A nanobody against a Deinococcus PsbP domain protein

A phenylalanine on one of the target's helices lay against two aromatic side chains of the starting nanobody. That target was a PsbP C-terminal domain-containing protein from Deinococcus.

Target sequence: MKTETPALTTRLLRVPLLLAPLVLAPLAQAAGTVRVSDPKLPFSVTLPSSWVGVNFKDGLSGVSLASQAKSPAALMRFTFIPKQGKTLNLKSEFMGFEQAVRQGGATLKLVSEKPATYGGVGGLTHTYDLTQKGKTLRMQIWFGNGSKNFYNFQLTDQSSTFAKRQPQFTAALASVKFK

Starting nanobody: QVQLQESGGGLVQAGGSLRLSCAASGGLFGAYAMAWFRQAPGKAREFAAGINANGSSTDYEDSVKGRFTISRDNAKNTMYLQMNSLKPEDTAVYYCAARFNFWLPSDNPRELFHYWGKGTQVTVSS

Predicted complex (target, then binder):
Amino acid sequence: MKTETPALTTRLLRVPLLLAPLVLAPLAQAAGTVRVSDPKLPFSVTLPSSWVGVNFKDGLSGVSLASQAKSPAALMRFTFIPKQGKTLNLKSEFMGFEQAVRQGGATLKLVSEKPATYGGVGGLTHTYDLTQKGKTLRMQIWFGNGSKNFYNFQLTDQSSTFAKRQPQFTAALASVKFK
Amino acid sequence: QVQLQESGGGLVQAGGSLRLSCAASGGLFGAYAMAWFRQAPGKAREFAAGINANGSSTDYEDSVKGRFTISRDNAKNTMYLQMNSLKPEDTAVYYCAARFNFWLPSDNPRELFHYWGKGTQVTVSS
């Protein structure tokens, strides 16, 4: 009667040692990043260094990146607008965005709405599926309600590749420090 | 959400000048690209001038280039159109328009304006 042997015969069930690679995955993603900090930005953020800077020439203040120089590419934007003392309703800002996209002829579906706080700034995240001209995109947009600024941080990609890019955006959001 | 109100239209002799203003309310003005469109009697509405969100880049239809100047003052939530050397052909209803630039790039930056004012009449007499 050797029933008290402490799991010696159950070593086959103890193969979870190889299941702790989650610690290694963050290190691999942290490699190949750059800290962006500029006196003209009201925040600093850590971004993938393999992405390339983009100037949309739209006059918005912030940092914009593409996953590669050629289309199709994922787009990551970190922009801000001074509030000038105005009080904002983030749901109303999203409703305005949705109306504008639909007026442009795109089909837009809200996938989720979640409160989210980054760097101590509270906000609201919307994820959308967007279809236009046979292309299917996913957008994750965080509107942040800072004391002095409205923030718009977003990731846009083809729906089929969005999940591959989302961890880089999540890491960037987690790294944000507001000044 | 943004609401737009034009002012400054009127009657002017050919060769004269007018300055149009577009006041914005109900949103963050600095988030929008802005434009002036015009509609002459019996014609389609057409782009006249555009300006990006911080004013660093402007765009003009050929027929007004060199005579019209678009500008904006984001601290005052106002866009302007200075119209010099006016011609009878400039007679039109002038509309200010806004596009929210946090969304998608446009295939045609002179199109896809989502918010419109009610217009102001400009009449240029000989």
């Amino acid at each position: 009667m050797k029933t008290e042997t402490p799991a010696l015969t159950t070593r086959l069930l103890r193969v979870p040692l190889l299941l702790a690679p989650l610690v290694l995955a963050p290190l691999a993603q942290a490699a190949g990043t750059v800290r962006v900090s500029d006196p003209k930005l009201p925040f600093s953020v850590t971004l993938p260094s393999s992405w390339v800077g983009v100037n949309f020439k739209d006059g918005l203040s912030g940092v914009s990146l593409a996953s590669q120089a050629k289309s199709p590419a994922a787009l990551m934007r970190f922009t801000f607008i001074p509030k000038q003392g105005k009080t904002l309703n983030l749901k109303s800002e999203f409703m305005g965005f949705e109306q504008a996209v639909r007026q442009g002829g795109a089909t837009l579906k809200l996938v989720s709405e979640k409160p989210a706080t980054y760097g101590g700034v509270g906000g609201l995240t919307h994820t959308y599926d967007l279809t236009q001209k046979g292309k299917t995109l996913r957008m994750q947009i965080w509107f942040g309600n800072g004391s002095k600024n409205f923030y718009n941080f977003q990731l846009t990609d083809q729906s089929s590749t969005f999940a591959k890019r989302q961890p880089q955006f999540t890491a960037a959001l987690a790294s944000v420090k507001f000044k | 959400q943004v609401q737009l109100q034009e002012s400054g239209g009127g009657l002017v002799q050919a060769g004269g000048s007018l300055r149009l203003s577009c006041a914005a309310s109900g949103g963050l003005f600095g988030a929008y690209a802005m434009a002036w469109f015009r509609q002459a009697p019996g014609k389609a509405r057409e782009f006249a001038a555009g300006i990006n969100a911080n004013g660093s880049s402007t765009d003009y239809e050929d027929s007004v280039k060199g005579r019209f100047t678009i500008s904006r003052d984001n601290a005052k939530n106002t866009m302007y159109l200075q119209m010099n050397s006016l011609k009878p052909e400039d007679t039109a209803v002038y509309y200010c328009a806004a596009r929210f630039n946090f969304w998608l790039p446009s295939d045609n930056p002179r199109e896809l304006f989502h918010y419109w004012g009610k217009g102001t009449q400009v009449t240029v007499s000989s």

The phenylalanine was F97, and the binder's CDR3 reached both it and the neighbouring strands. CDR2 met the target loop around D58, while CDR1 lay near the target's I81. Numbering runs sequentially along each chain, without an antibody scheme. Every structure and every effect on binding was computed rather than measured.

Trial 1 changed A to S at position 31 in CDR1 and L to K at position 104 in CDR3. The variant was predicted to bind far worse than the start. A31 had only grazed the target, whereas L104 had rested on its L130 and M139. A charge beside those greasy residues may have been costly, but the complex could not be modelled confidently.

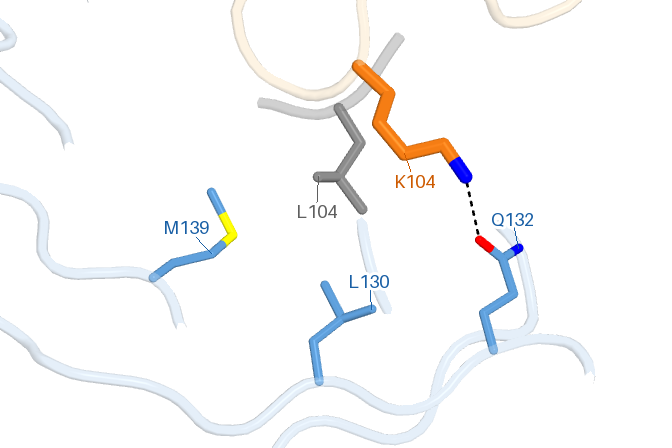
L to K at position 104 near the target's L130, Q132 and M139, with the old side chain gray, the new one orange and target residues blue. The close-ups each come from a single predicted structure, whose polar contacts are dashed; the discussion ignores those that don't recur across predictions.

Trial 2 changed A to P at position 53 and N to D at position 54, making for a far worse predicted binder with no reliable pose. These CDR2 residues had hydrogen-bonded to the backbone of the target's D58 and G59, respectively. Proline lacks a backbone NH and aspartate's side chain normally cannot donate a hydrogen bond, so either could have disrupted the pairing.

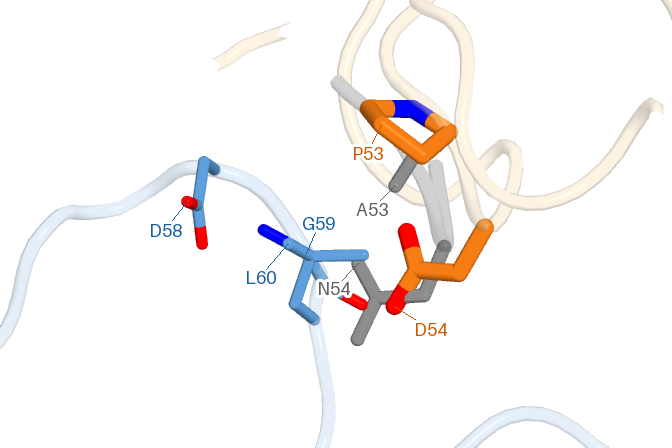
A to P at position 53 and N to D at position 54, beside the target's D58, G59 and L60.

After N to R at position 101 in trial 3, the binder was expected to hold on more loosely than the running best. This CDR3 asparagine had sat against the target's D58 and L60. Arginine might have been too long or too near the target's R77, though no trustworthy pose showed why.

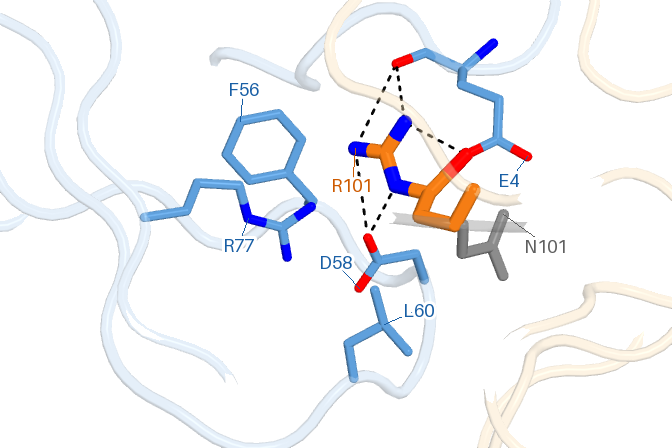
N to R at position 101, with the target's D58, L60 and R77.

Trial 4 changed F to Y at position 100 and F to W at position 102, and probably bound better than the running best, by prediction. Y100 kept the target's F97 and added G96 and A100. W102 kept F150 and added L60, I81 and N152. The pose shifted and the binder's L28 left I81. The larger rings plausibly filled more of the surface, although neither was tested alone. Both were carried forward.

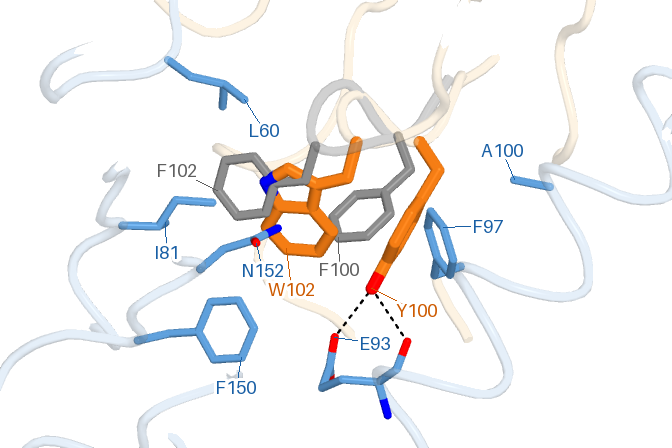
F to Y at position 100 and F to W at position 102, among the target's I81, F97, A100 and F150.

In trial 5, the model suggested that N to L at position 101 with F to L at position 113 enhanced recognition. N101 had by now only brushed the target's D58, L60 and R77; leucine settled against D58 and L60. Position 113 made no lasting contact either way. The binder's W102 gained a hydrogen bond to T79 and contact with F143, and its L28 regained I81, although its Y100 lost G96 and its H114 lost a hydrogen bond. Better nonpolar packing is a reasonable inference, and this pair joined the running best.

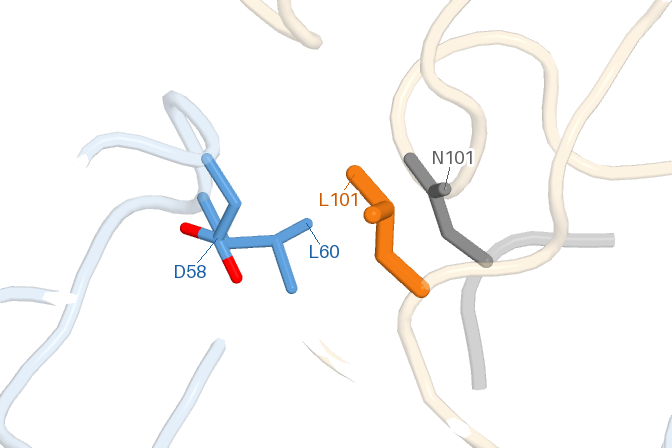
N to L at position 101, against the target's D58 and L60.

Trial 6 combined L to Y at position 28 with Y to F at position 100, and the computed consequence was a large loss of binding. In CDR1, tyrosine kept the target's L88 and F150 but exchanged I81 for K86. F100 lost hold of F97 and A100 as the pose moved. Phenylalanine had reached F97 in the starting design, so the missing hydroxyl need not have been the cause.

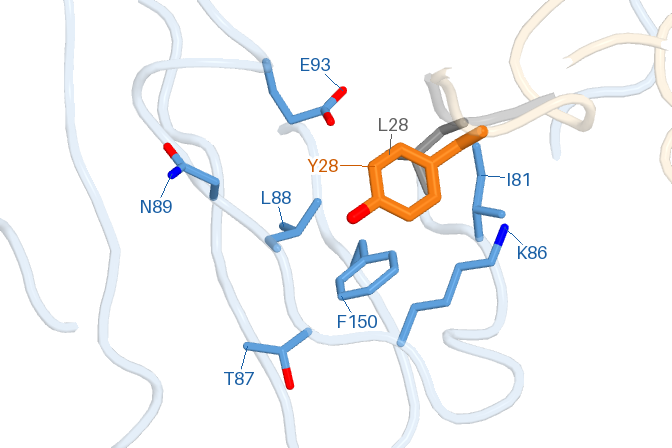
L to Y at position 28, with the target's I81, K86, L88 and F150.

Trial 7 changed N to D at position 54 and W to Q at position 102, and was predicted to bind worse. D54 lost the hydrogen bond to the target's G59. Q102 kept the backbone bond to Q154 and bonded to N152, but gave up T79, I81, F143 and F150. A slim polar side chain seemed a poor replacement for a broad ring on this largely hydrophobic patch.

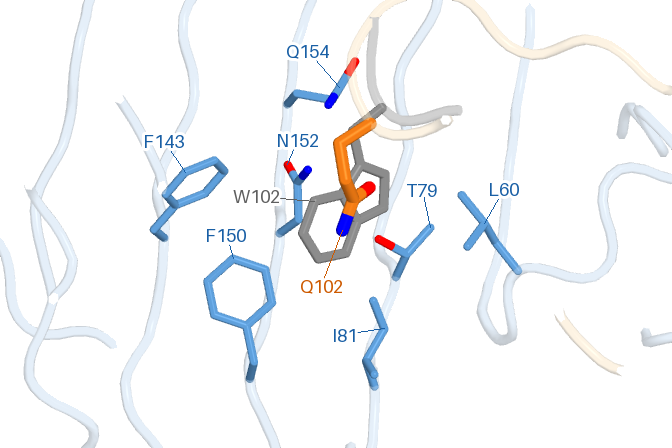
W to Q at position 102, among the target's T79, I81, F143, F150 and N152.

In trial 8, L to I at position 104 with L to T at position 112 made for an essentially unchanged predicted binder, and neither was kept. In the running best, neither CDR3 leucine touched the target steadily. Nor did isoleucine, and threonine only skimmed the target's G104, so little was apparently at stake.

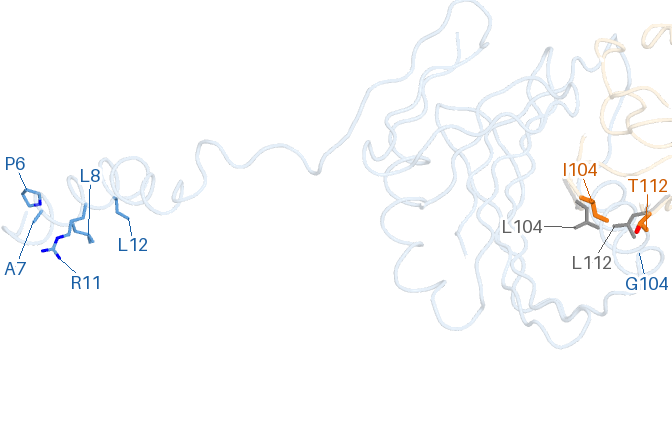
L to I at position 104 and L to T at position 112, with the target's L8, R11, L12 and G104.

After R to W at position 99 in trial 9, the modelled hold was far looser than that of the running best. Neither side chain contacted the target consistently, yet the pose changed. The binder's P105, H114 and Y115 lost the target's F56, A100 and Q99, respectively, despite gains that included a salt bridge from its D107 to K135. The arginine may have supported the shape of CDR3.

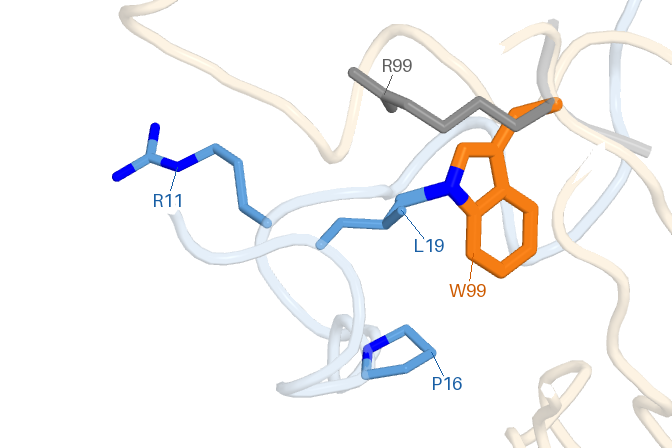
R to W at position 99, with the target's R11, P16 and L19.

Trial 10 changed N to R at position 54 and Y to T at position 100, and probably bound far worse, according to the model. R54 preserved the contacts with the target's G59, but T100 let go of F97 and A100. In the shifted pose, the binder's W102 lost T79 and its W103 lost L130 and M139. Threonine was perhaps too short to brace CDR3 against the helix.

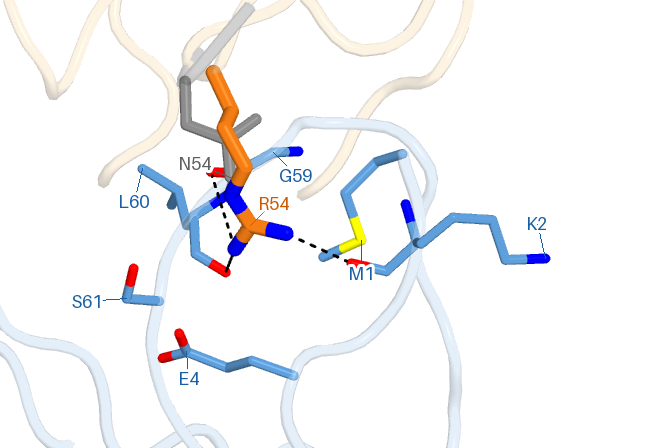
N to R at position 54, near the target's G59, L60 and S61.

In trial 11, the model suggested that N to Y at position 54 with P to V at position 105 greatly hindered recognition. Y54 lost the hydrogen bond to the target's G59, and V105 lay on the target's G104 instead of F56. The binder repositioned, and its W102 lost the bond to Q154. Added bulk in CDR2 or lost rigidity in CDR3 could have been responsible.

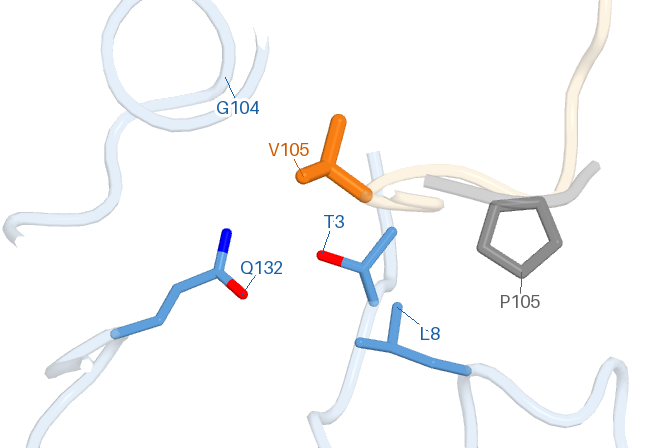
P to V at position 105, with the old binder laid onto the new pose and the target's G104 and Q132 drawn.

Trial 12 paired R to K at position 99 with L to G at position 104, for a computed loss of binding. Neither position had steady target contacts before or after. The binder's W103 lost the target's M139, while its H114 regained a hydrogen bond to A100. These contacts explain little, though glycine might have loosened the loop.

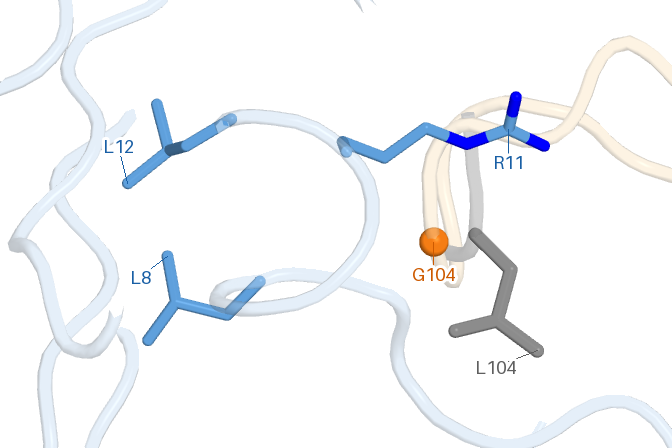
L to G at position 104, with the target's L8, R11 and L12.

Trial 13 changed S to R at position 106 and H to P at position 114, and was predicted to bind far worse. S106 had lightly touched the target's F56 and D58, while arginine found no stable partner. Proline kept the target's Q103 but lost A100, and the binder's W102 lost F143 and Q154. Proline's restricted backbone may have distorted CDR3.

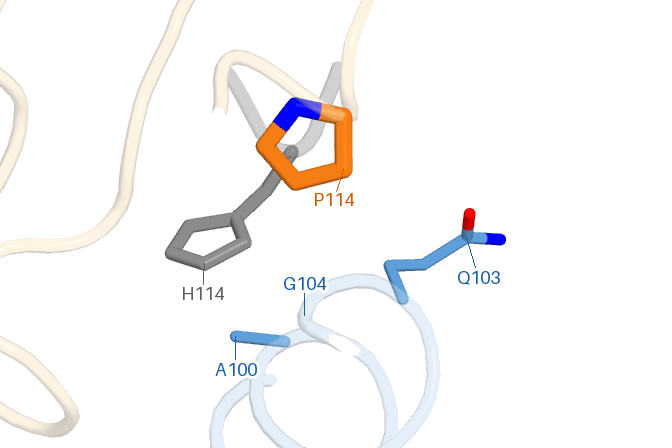
H to P at position 114, beside the target's A100, Q103 and G104.

In trial 14, A to V at position 53 with Y to V at position 100 made for a far worse predicted binder. V53 kept the backbone bond to the target's D58 and added L60, but V100 lost F97 and A100. The pose slid, separating the binder's L101 from L60 and its W102 from T79. As with threonine, a short side chain at position 100 seemed unable to reach the helix.

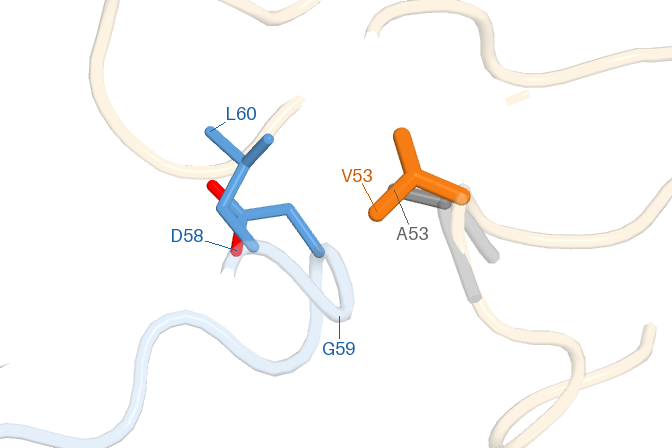
A to V at position 53, beside the target's D58, G59 and L60.

After G to Q at position 30 in trial 15, the binder was expected to hold on more tightly than the running best. This CDR1 glycine had scarcely reached the target's L60 and I81, whereas glutamine lay against I81, presumably covering spare hydrophobic surface. The binder's D107 gained contact with K57, and its N54 lost the hydrogen bond to G59. The substitution was kept.

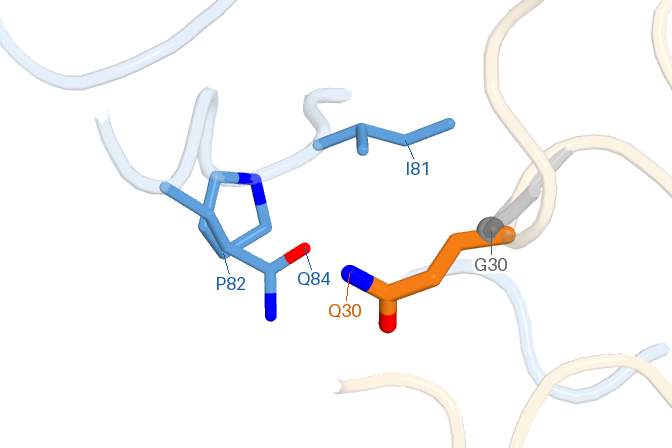
G to Q at position 30, beside the target's I81, P82 and Q84.

That design was the best overall, with a confidently modelled interface and far better predicted binding than the start. It carried Q30, Y100, L101, W102 and L113.

Final nanobody: QVQLQESGGGLVQAGGSLRLSCAASGGLFQAYAMAWFRQAPGKAREFAAGINANGSSTDYEDSVKGRFTISRDNAKNTMYLQMNSLKPEDTAVYYCAARYLWWLPSDNPRELLHYWGKGTQVTVSS

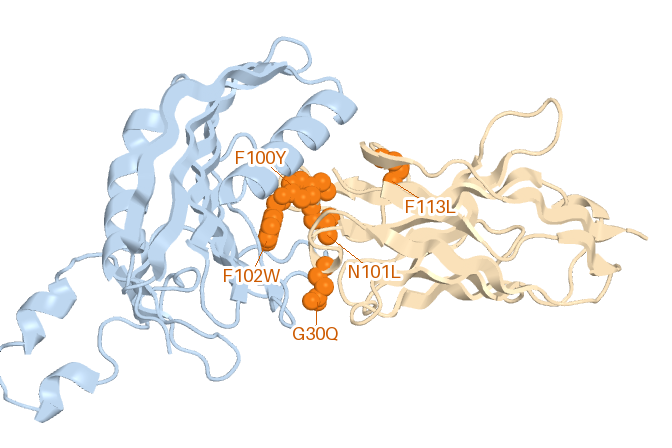
The final complex, with the target pale blue, the binder pale orange and side chains that differ from the start as orange spheres.

For this target, the predictions favor a hydrophobic, aromatic CDR3 core. Binder position 100 suited tyrosine against the target's F97 and A100, and position 101 suited leucine against L60. Tryptophan at 102 covered I81, F143 and F150 while bonding to T79 and Q154. The binder's W103, never varied, lay on F97, V101 and M139. Around this core, the predictions favor leucine at 28 and glutamine at 30 against the target's I81, with position 53 pairing its backbone to D58.

They argue against arginine at binder position 101 and tryptophan at 99, each tested alone. Less certainly, because these came in pairs, they disfavor short side chains at 100, glutamine at 102, lysine or glycine at 104, new prolines at 53 or 114, and replacing P105. Even positions without a steady target contact could matter, probably by shaping the loop that carried the interface.